The target is PTS glucose transporter subunit IIA from an unclassified Butyrivibrio.

Target sequence: MGIFDKIFQGNKVVIGSPVNGKIVPIDTVSDPTFAQEMIGKGVAIIPEDGNFYAPADGTLVALFPTGHAYALNTDDGAEVLVHIGIDTVKLNGQCYDVQAKQGDTVKKGDLIVKVDLEGIKAAGYDIVTPVIISNSNKFSKVEKKDGNVTAGEAVVLLNK

Starting minibinder sequence: SKEEKKELIKKLIEFFKENKEILKAFIASSFKDEDISEEEREEKIEKEMNKILLLLIIFILSL

Here is the predicted structure of the unmutated complex.
Amino acid sequence: MGIFDKIFQGNKVVIGSPVNGKIVPIDTVSDPTFAQEMIGKGVAIIPEDGNFYAPADGTLVALFPTGHAYALNTDDGAEVLVHIGIDTVKLNGQCYDVQAKQGDTVKKGDLIVKVDLEGIKAAGYDIVTPVIISNSNKFSKVEKKDGNVTAGEAVVLLNK
Amino acid sequence: SKEEKKELIKKLIEFFKENKEILKAFIASSFKDEDISEEEREEKIEKEMNKILLLLIIFILSL
């Protein structure tokens, strides 16, 4: 590991996967609000299991009572939205078991919500999970990862 | 419809951009008398405005 690698890593904000799964391009998501990046740039994750975590250290500024979405202001300046499934607010909290509280200070890997993925699919909803940097326009570069990830592995890198 | 929701979200984002200073003024009153720097106060106002916009967008998606 060279000195240049350390310097470049020190300039990047790392957004981890909230869940074990597979990164897919955001433009494959069925809802155009996410696919057209109207909220911000990001990726989506097809979850492998139903445990959803904090993607970074920060403050949980929003946690919907239904459990289908949460937002984090990371300690290093990113605003991250995790939206679990598409149209899943219509489940009205069914299949979502909230594990944290809005306003919490969290560490990367803290459990935020437990999700019954099979229940969501059985109800007819897509489980794909947008991970959106809602303040992505404040960063000079947004690097999107691909492939399979475990919770906490980088899915988006941001240059200040 | 999905198209109507998309258009409403687009208009909401534009409204926040066009009325940024007025919206900041409404938010700023809740930080009155806090012992923080002007820079810290501005940062808190901006974060609160962005949070409100995000919550409204997610609300529209629920319709």
């Amino acid at each position: 590991m060279g000195i240049f690698d350390k310097i470049f890593q020190g300039n990047k904000v790392v957004i981890g996967s909230p869940v074990n799964g597979k990164i897919v391009p955001i433009d494959t998501v069925s809802d155009p609000t996410f696919a057209q990046e109207m909220i911000g740039k990001g990726v989506a994750i097809i979850p492998e299991d139903g445990n959803f975590y904090a993607p970074a250290d920060g403050t949980l500024v929003a946690l919907f009572p239904t459990g289908h979405a949460y937002a984090l202001n990371t300690d290093d300046g990113a605003e991250v939205l995790v939206h679990i499934g598409i149209d899943t607010v219509k489940l009205n909290g069914q299949c979502y078991d909230v594990q944290a509280k809005q306003g919490d200070t969290v560490k990367k890997g803290d459990l935020i919500v437990k999700v019954d993925l099979e229940g969501i699919k059985a109800a007819g909803y897509d489980i794909v999970t947008p991970v959106i940097i809602s303040n992505s326009n404040k960063f000079s570069k947004v690097e999107k990862k691909d492939g399979n990830v475990t919770a906490g592995e980088a899915v988006v890198l941001l240059n200040k | 419809s999905k198209e109507e929701k998309k258009e409403l979200i687009k208009k909401l984002i534009e409204f926040f951009k066009e009325n940024k200073e007025i919206l900041k003024a409404f938010i700023a009153s809740s930080f009155k008398d806090e012992d923080i720097s002007e820079e810290e106060r501005e940062e808190k106002i901006e974060k609160e405005m962005n949070k409100i916009l995000l919550l409204l967008i997610i609300f529209i998606l629920s319709l």

All structures and binding outcomes here are computed predictions, not measurements.

Step 1 examines E42A, in the binder's second helix. The parent, meaning the best design so far, is the starting sequence, which has no reliable placement on the target, so Glu42 has no assignable contacts. Predicted binding is diminished by the substitution. The variant cannot be placed either, leaving the decline unexplained, and Glu42 stays.

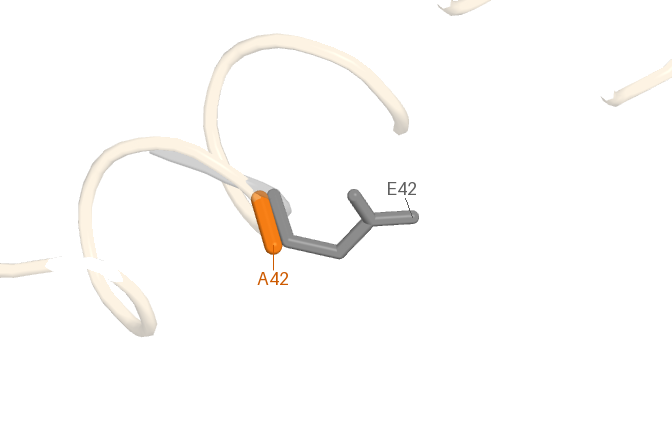
The E42A site, with no target residue near enough to draw; close-ups show the old side chain in gray, the new one in orange and target residues in blue. Throughout, dashed lines are the polar contacts of just the one model drawn; the description keeps to bonds found in a majority of the models.

Step 2 makes K6V and K10P in the first helix, where neither lysine has a known partner. The pair reduces predicted affinity and is dropped. The binding geometry remains uncertain. Proline lacks the backbone NH that helical hydrogen bonding needs, so it may disturb the helix, but its effect is not separated from the valine's.

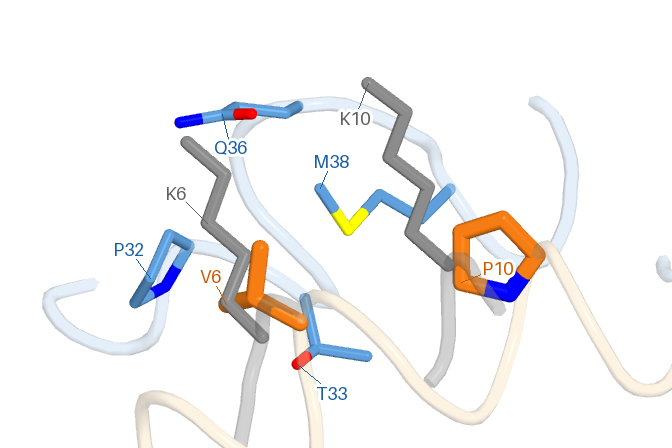
K6V and K10P with target Pro32, Thr33, Gln36 and Met38.

Step 3 combines K47L and I57L in the second helix, again with no dependable contacts to start from. From what the model says, they likely diminish binding. No trustworthy complex emerges to show why, and the parent is unchanged.

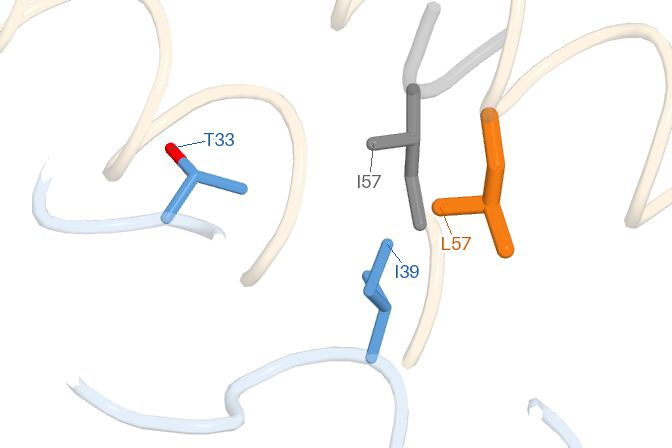
I57L with target Thr33 and Ile39.

Step 4 makes I58L, at a second-helix isoleucine whose partners are likewise undefined. When it is modeled, the complex is stabilized, and the variant becomes the parent. The binder now has a definite placement, with Leu58 against target Phe64 and Leu81. Leucine branches one carbon farther from the backbone than isoleucine and is more at home in a helix, and either property may improve the fit to this hydrophobic patch.

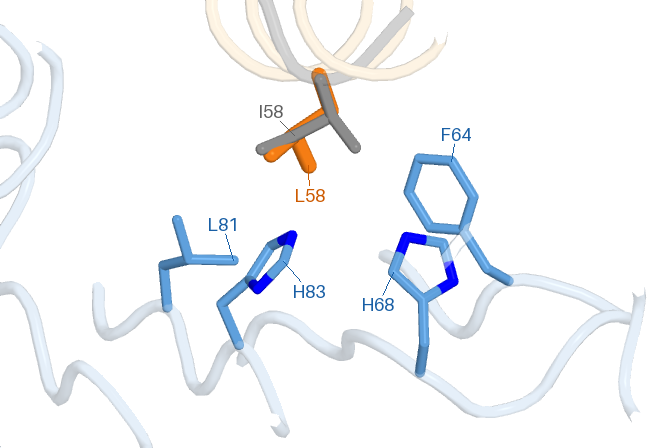
I58L with target Phe64, His68, Leu81 and His83.

Step 5 pairs N50L with L61Y. Binder Asn50 rests against target Glu79 and hydrogen bonds to it, while Leu61 touches target Thr33 and Phe34. In our computational screen, the pair is predicted to weaken binding greatly, and it is set aside. The binder loses its reliable placement. A leucine side chain cannot supply the hydrogen bond, and tyrosine may be too bulky for its site, so either could be responsible.

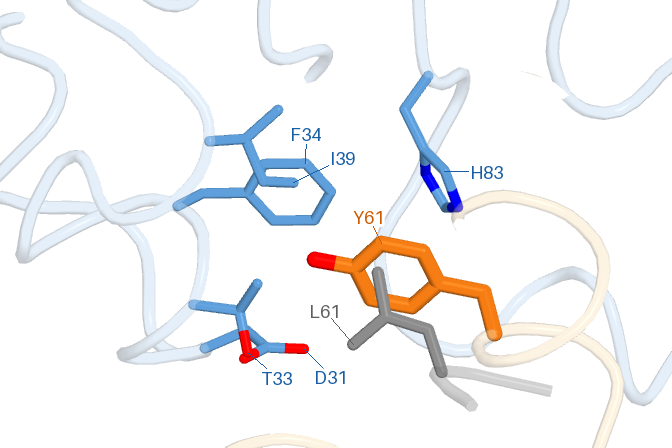
L61Y with target Asp31, Thr33, Phe34, Ile39 and His83.

Step 6 introduces K2R and K6A. Binder Lys2 forms a salt bridge with target Asp87, and Lys6 lies against target Pro32 and Met38 while hydrogen bonding to Gln36. The pair makes predicted binding stronger and is carried forward. Arg2 keeps the bridge, adds a hydrogen bond to target Ser30 and touches Asp31. Ala6 still meets Pro32 and Met38, without the Gln36 bond.

Elsewhere, binder Lys51 loses a hydrogen bond to the backbone of target Val61, and Leu55 leaves target Phe64. Arginine's extra contacts or alanine's easier fit may outweigh these losses.

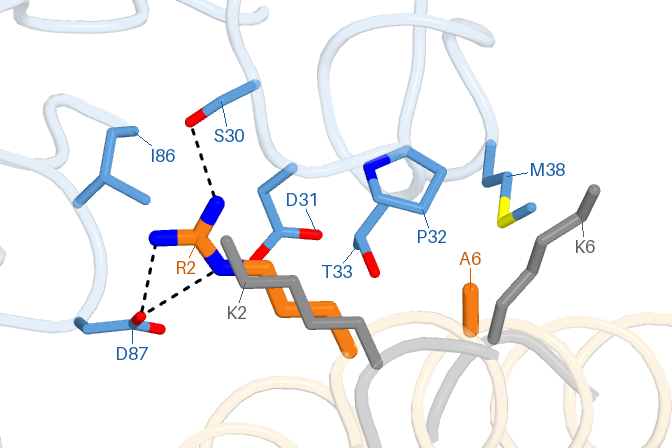
K2R and K6A with target Ser30, Asp31, Pro32, Met38 and Asp87.

Step 7 examines R2K and A6H, where Arg2 engages target Ser30, Asp31 and Asp87, and Ala6 touches target Pro32 and Met38. Modeled binding is diminished, so the parent stands. Lys2 retains only the salt bridge. His6 keeps alanine's contacts and restores the hydrogen bond to target Gln36, which evidently does not guarantee an improvement. The cost could lie in arginine's lost contacts or in histidine's bulk.

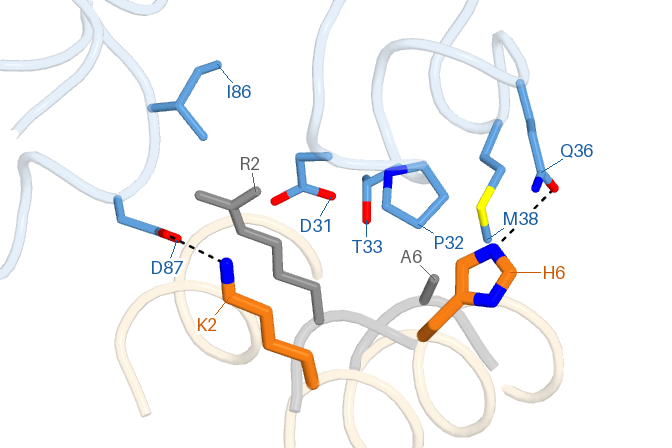
R2K and A6H with target Asp31, Pro32, Gln36, Met38 and Asp87.

Step 8 makes S62A, at a serine that sits against target Val89. The substitution is about neutral with respect to predicted affinity, and Ser62 is retained. Alanine touches Val89 too, suggesting that this contact with a nonpolar side chain does not need the hydroxyl.

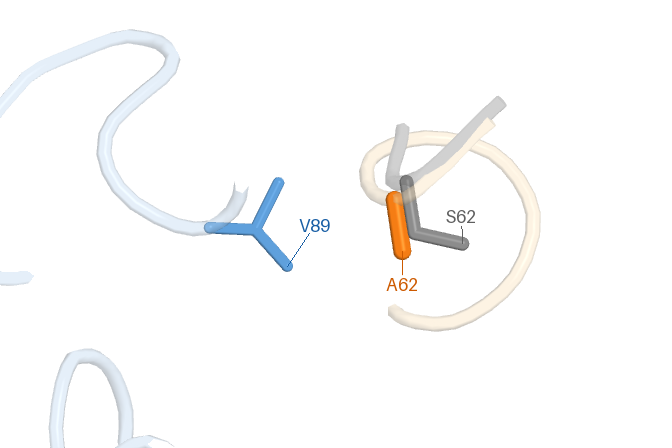
S62A with target Val89.

Step 9 combines L23I and K51L. Binder Leu23 makes no lasting contact with the target, and Lys51 only grazes target Val61. From what the model says, the pair likely enhances binding by a large margin, and both enter the parent. Leu51 settles against Val61, and binder Leu55 regains target Phe64, while Ile23 stays out of the interface. Placing a hydrophobic side chain instead of a charged one beside valine is the likelier explanation, though an effect of Ile23 within the binder is not excluded.

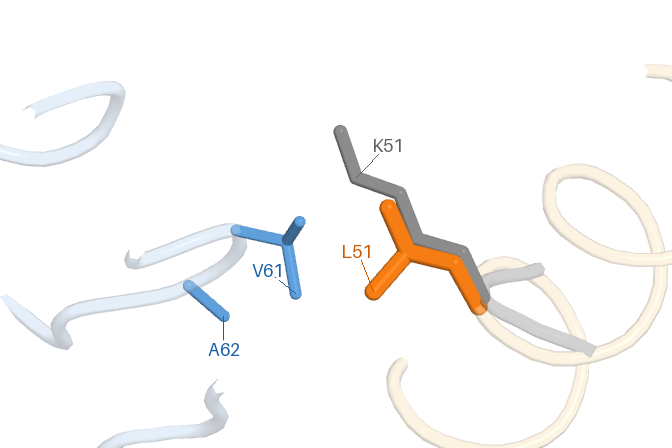
K51L with target Val61 and Ala62.

Step 10 makes E43D and E48K, at two second-helix glutamates with no persistent target partners. When they are modeled, the complex is essentially unaffected, and neither is kept. The new residues do not engage the target either, which probably explains why shortening one side chain and reversing the other's charge matters so little.

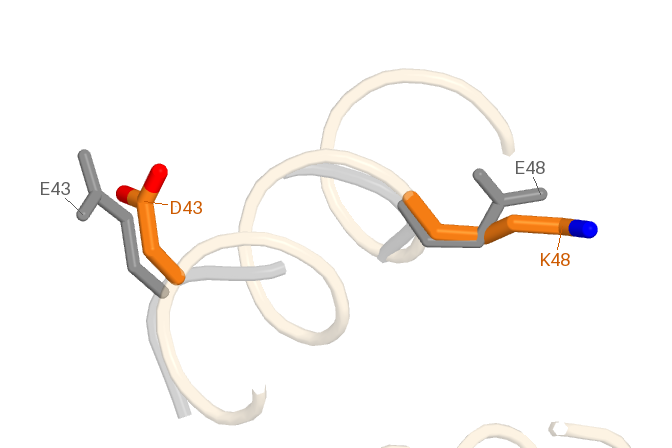
E43D and E48K, with no target residue near enough to draw.

Step 11 makes L51G, removing the side chain that lies against target Val61. In our computational screen, this is predicted to weaken binding sharply, so Leu51 stays. Gly51 holds no consistent contact, binder Asn50 loses both its hydrogen bond and its packing with target Glu79, and Leu55 leaves target Phe64. This single substitution shows that position 51 matters in the model. Glycine probably costs both hydrophobic surface and the helical rigidity that positions its neighbors.

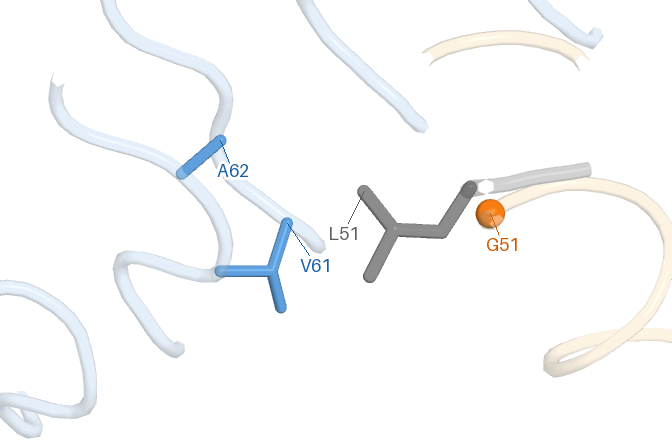
L51G with target Val61 and Ala62.

Step 12 makes L58A, at the leucine spanning target Phe64 and Leu81. It makes computed binding much weaker and is discarded. Ala58 still touches Phe64 but no longer reaches Leu81. Since alanine is an excellent helix former, helix preference alone seems insufficient here, and the side chain probably has to fill the hydrophobic patch.

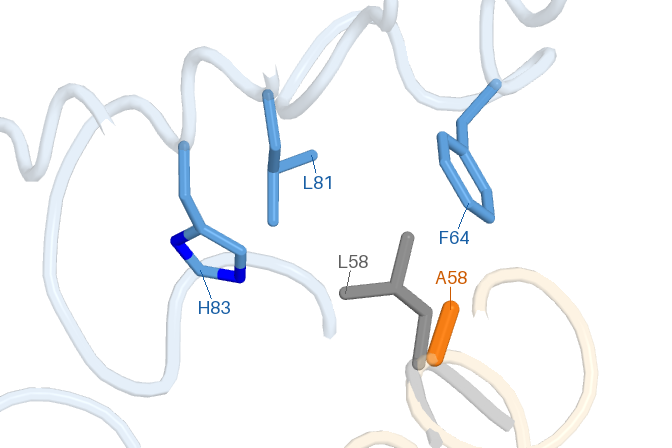
L58A with target Phe64, Leu81 and His83.

Step 13 examines K10D and E46R. Binder Lys10 leans on target Met38, and Glu46 just brushes target Lys138. Predicted binding is largely unaffected, and the parent remains. Asp10 has only a glancing contact with Met38, and Arg46 has no regular partner. Binder Asn50 also loses its packing against target Glu79. These contacts appear to contribute little, unless the two substitutions offset each other.

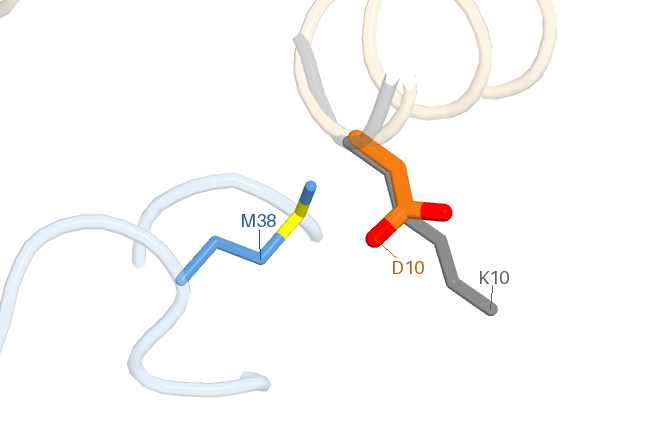
K10D with target Met38.

Step 14 pairs A6V with L55F, where Ala6 touches target Pro32 and Met38, and Leu55 touches target Phe64. The substitutions reduce predicted affinity and are not adopted. Val6 keeps the same partners and Phe55 adds target Ala62, but binder Arg2 loses its hydrogen bond to target Ser30. Either larger side chain might shift the binder, and valine is also less suited to a helix than alanine.

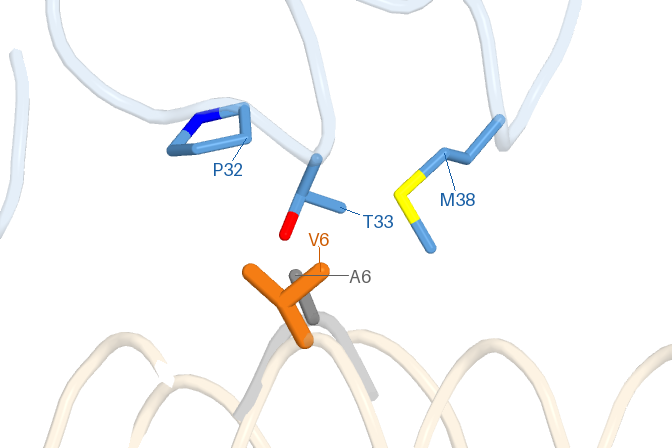
A6V with target Pro32, Thr33 and Met38.

Step 15 combines K10L and L58Q. Binder Lys10 contacts target Met38, and Leu58 contacts target Phe64 and Leu81. From what the model says, the pair likely diminishes binding severely, and the parent is kept. The variant cannot be positioned reliably, so its contacts are unknown. A polar amide in the hydrophobic patch is the main suspect, given the sensitivity of position 58 in step 12, although Leu10 may contribute.

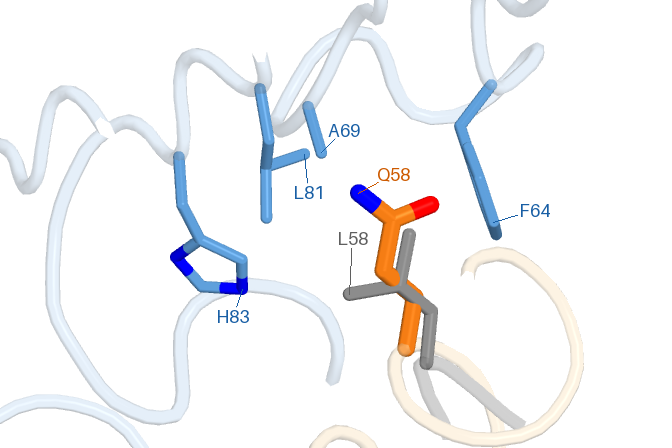
L58Q, with the variant laid onto the parent's pose, beside target Phe64, Ala69, Leu81 and His83.

Step 16 makes R2V and E46R. Binder Arg2 engages target Ser30, Asp31 and Asp87, while Glu46 skims target Lys138. When the pair is modeled, the complex is destabilized, so neither goes forward. Val2 touches target Pro32 but forfeits the salt bridge and hydrogen bond, and Arg46 brings positive charge near Lys138. Because E46R is tolerated alongside K10D in step 13, position 2 is the more probable cause, though repulsion may add to it.

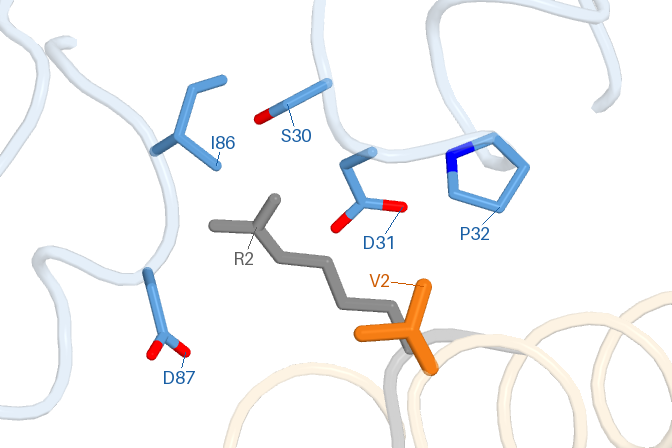
R2V with target Ser30, Asp31, Pro32, Ile86 and Asp87.

Step 17 makes R2K alone, at the same arginine contacting target Ser30, Asp31 and Asp87. In our computational screen, it is predicted to leave binding about unchanged, and Arg2 stays. Lys2 keeps the Asp87 salt bridge and touches target Asp31 and Pro32, without the Ser30 hydrogen bond. Positive charge therefore seems to matter more than that bond. This also points toward position 6 as the source of the changes in steps 6 and 7, although the parent has changed since.

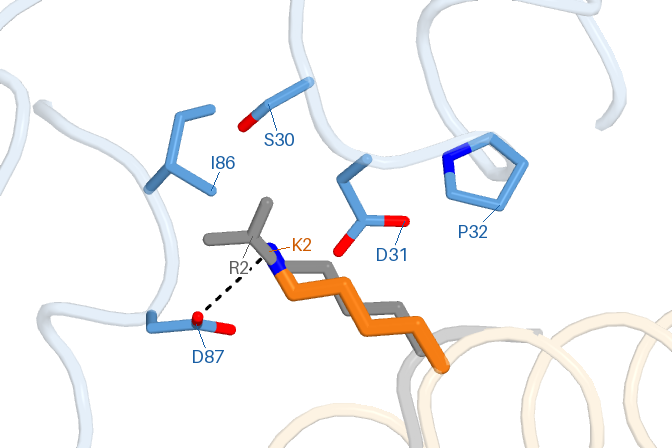
R2K with target Ser30, Asp31, Pro32, Ile86 and Asp87.

Step 18 makes I45T, at a second-helix residue with no sustained target contact. It makes predicted binding little different and is not taken up. Thr45 also stays clear of the target, which is presumably why a smaller, more polar side chain is tolerated.

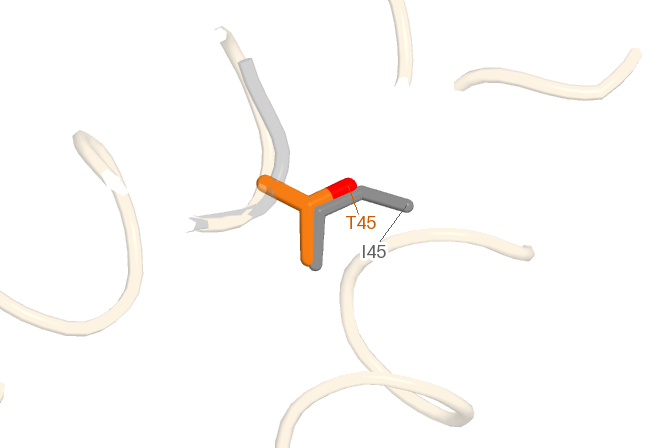
I45T, with no target residue near enough to draw.

Step 19 examines R2L and L63V. Binder Arg2 holds target Ser30, Asp31 and Asp87, whereas Leu63, at the binder's C terminus, has no stable partner on the target. Predicted binding is greatly diminished, and the parent stands. Leu2 touches only Asp31, binder Ala6 loses target Met38, and Val63 remains unengaged. Loss of the salt bridge is a plausible cause, consistent with the valine and lysine results at position 2, but the effect of L63V is not separated out.

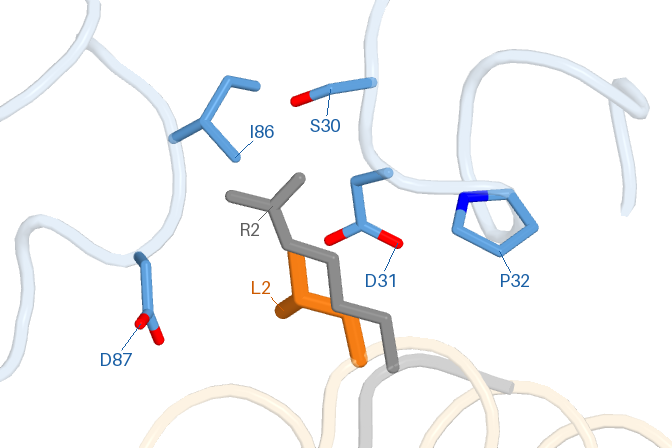
R2L with target Ser30, Asp31, Pro32, Ile86 and Asp87.

The best design overall is the one from step 9, carrying K2R, K6A, L23I, K51L and I58L. It has a confidently modeled interface and is predicted to bind far better than the start.

Final sequence: SREEKAELIKKLIEFFKENKEIIKAFIASSFKDEDISEEEREEKIEKEMNLILLLLILFILSL

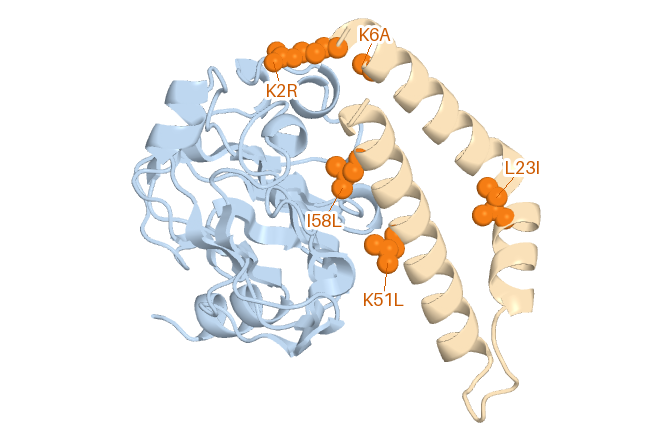
The whole final complex, with the target in pale blue, the binder in pale orange and the side chains that differ from the start as orange spheres.

The predictions favor a binder whose second helix lays a row of leucines across the target's hydrophobic surface. Binder Leu58 covers target Phe64 and Leu81, and Leu51 covers target Val61, with single substitutions supporting the importance of both. Between them, binder Leu54 meets Leu81 and Leu55 meets Phe64. Binder Asn50 hydrogen bonds to target Glu79, Ile57 touches target Ile39, and Leu61 touches target Thr33 and Phe34. These additional contacts look worth preserving, although none is tested alone.

On the first helix, the predictions favor arginine or lysine at position 2 to pair with target Asp87, and probably a small residue such as alanine at position 6, against target Pro32 and Met38. Binder Ile9 and Ile13 add nonpolar contact with Met38. Position 62 accepts serine or alanine, and positions 43, 45 and 48 tolerate the substitutions tried.

The predictions argue against glycine at position 51 and against isoleucine or alanine at position 58. With less certainty, because the evidence comes from paired substitutions, they also disfavor a polar residue at 58, an uncharged one at 2, proline within the first helix, and bulkier side chains at 6, 55 and 61.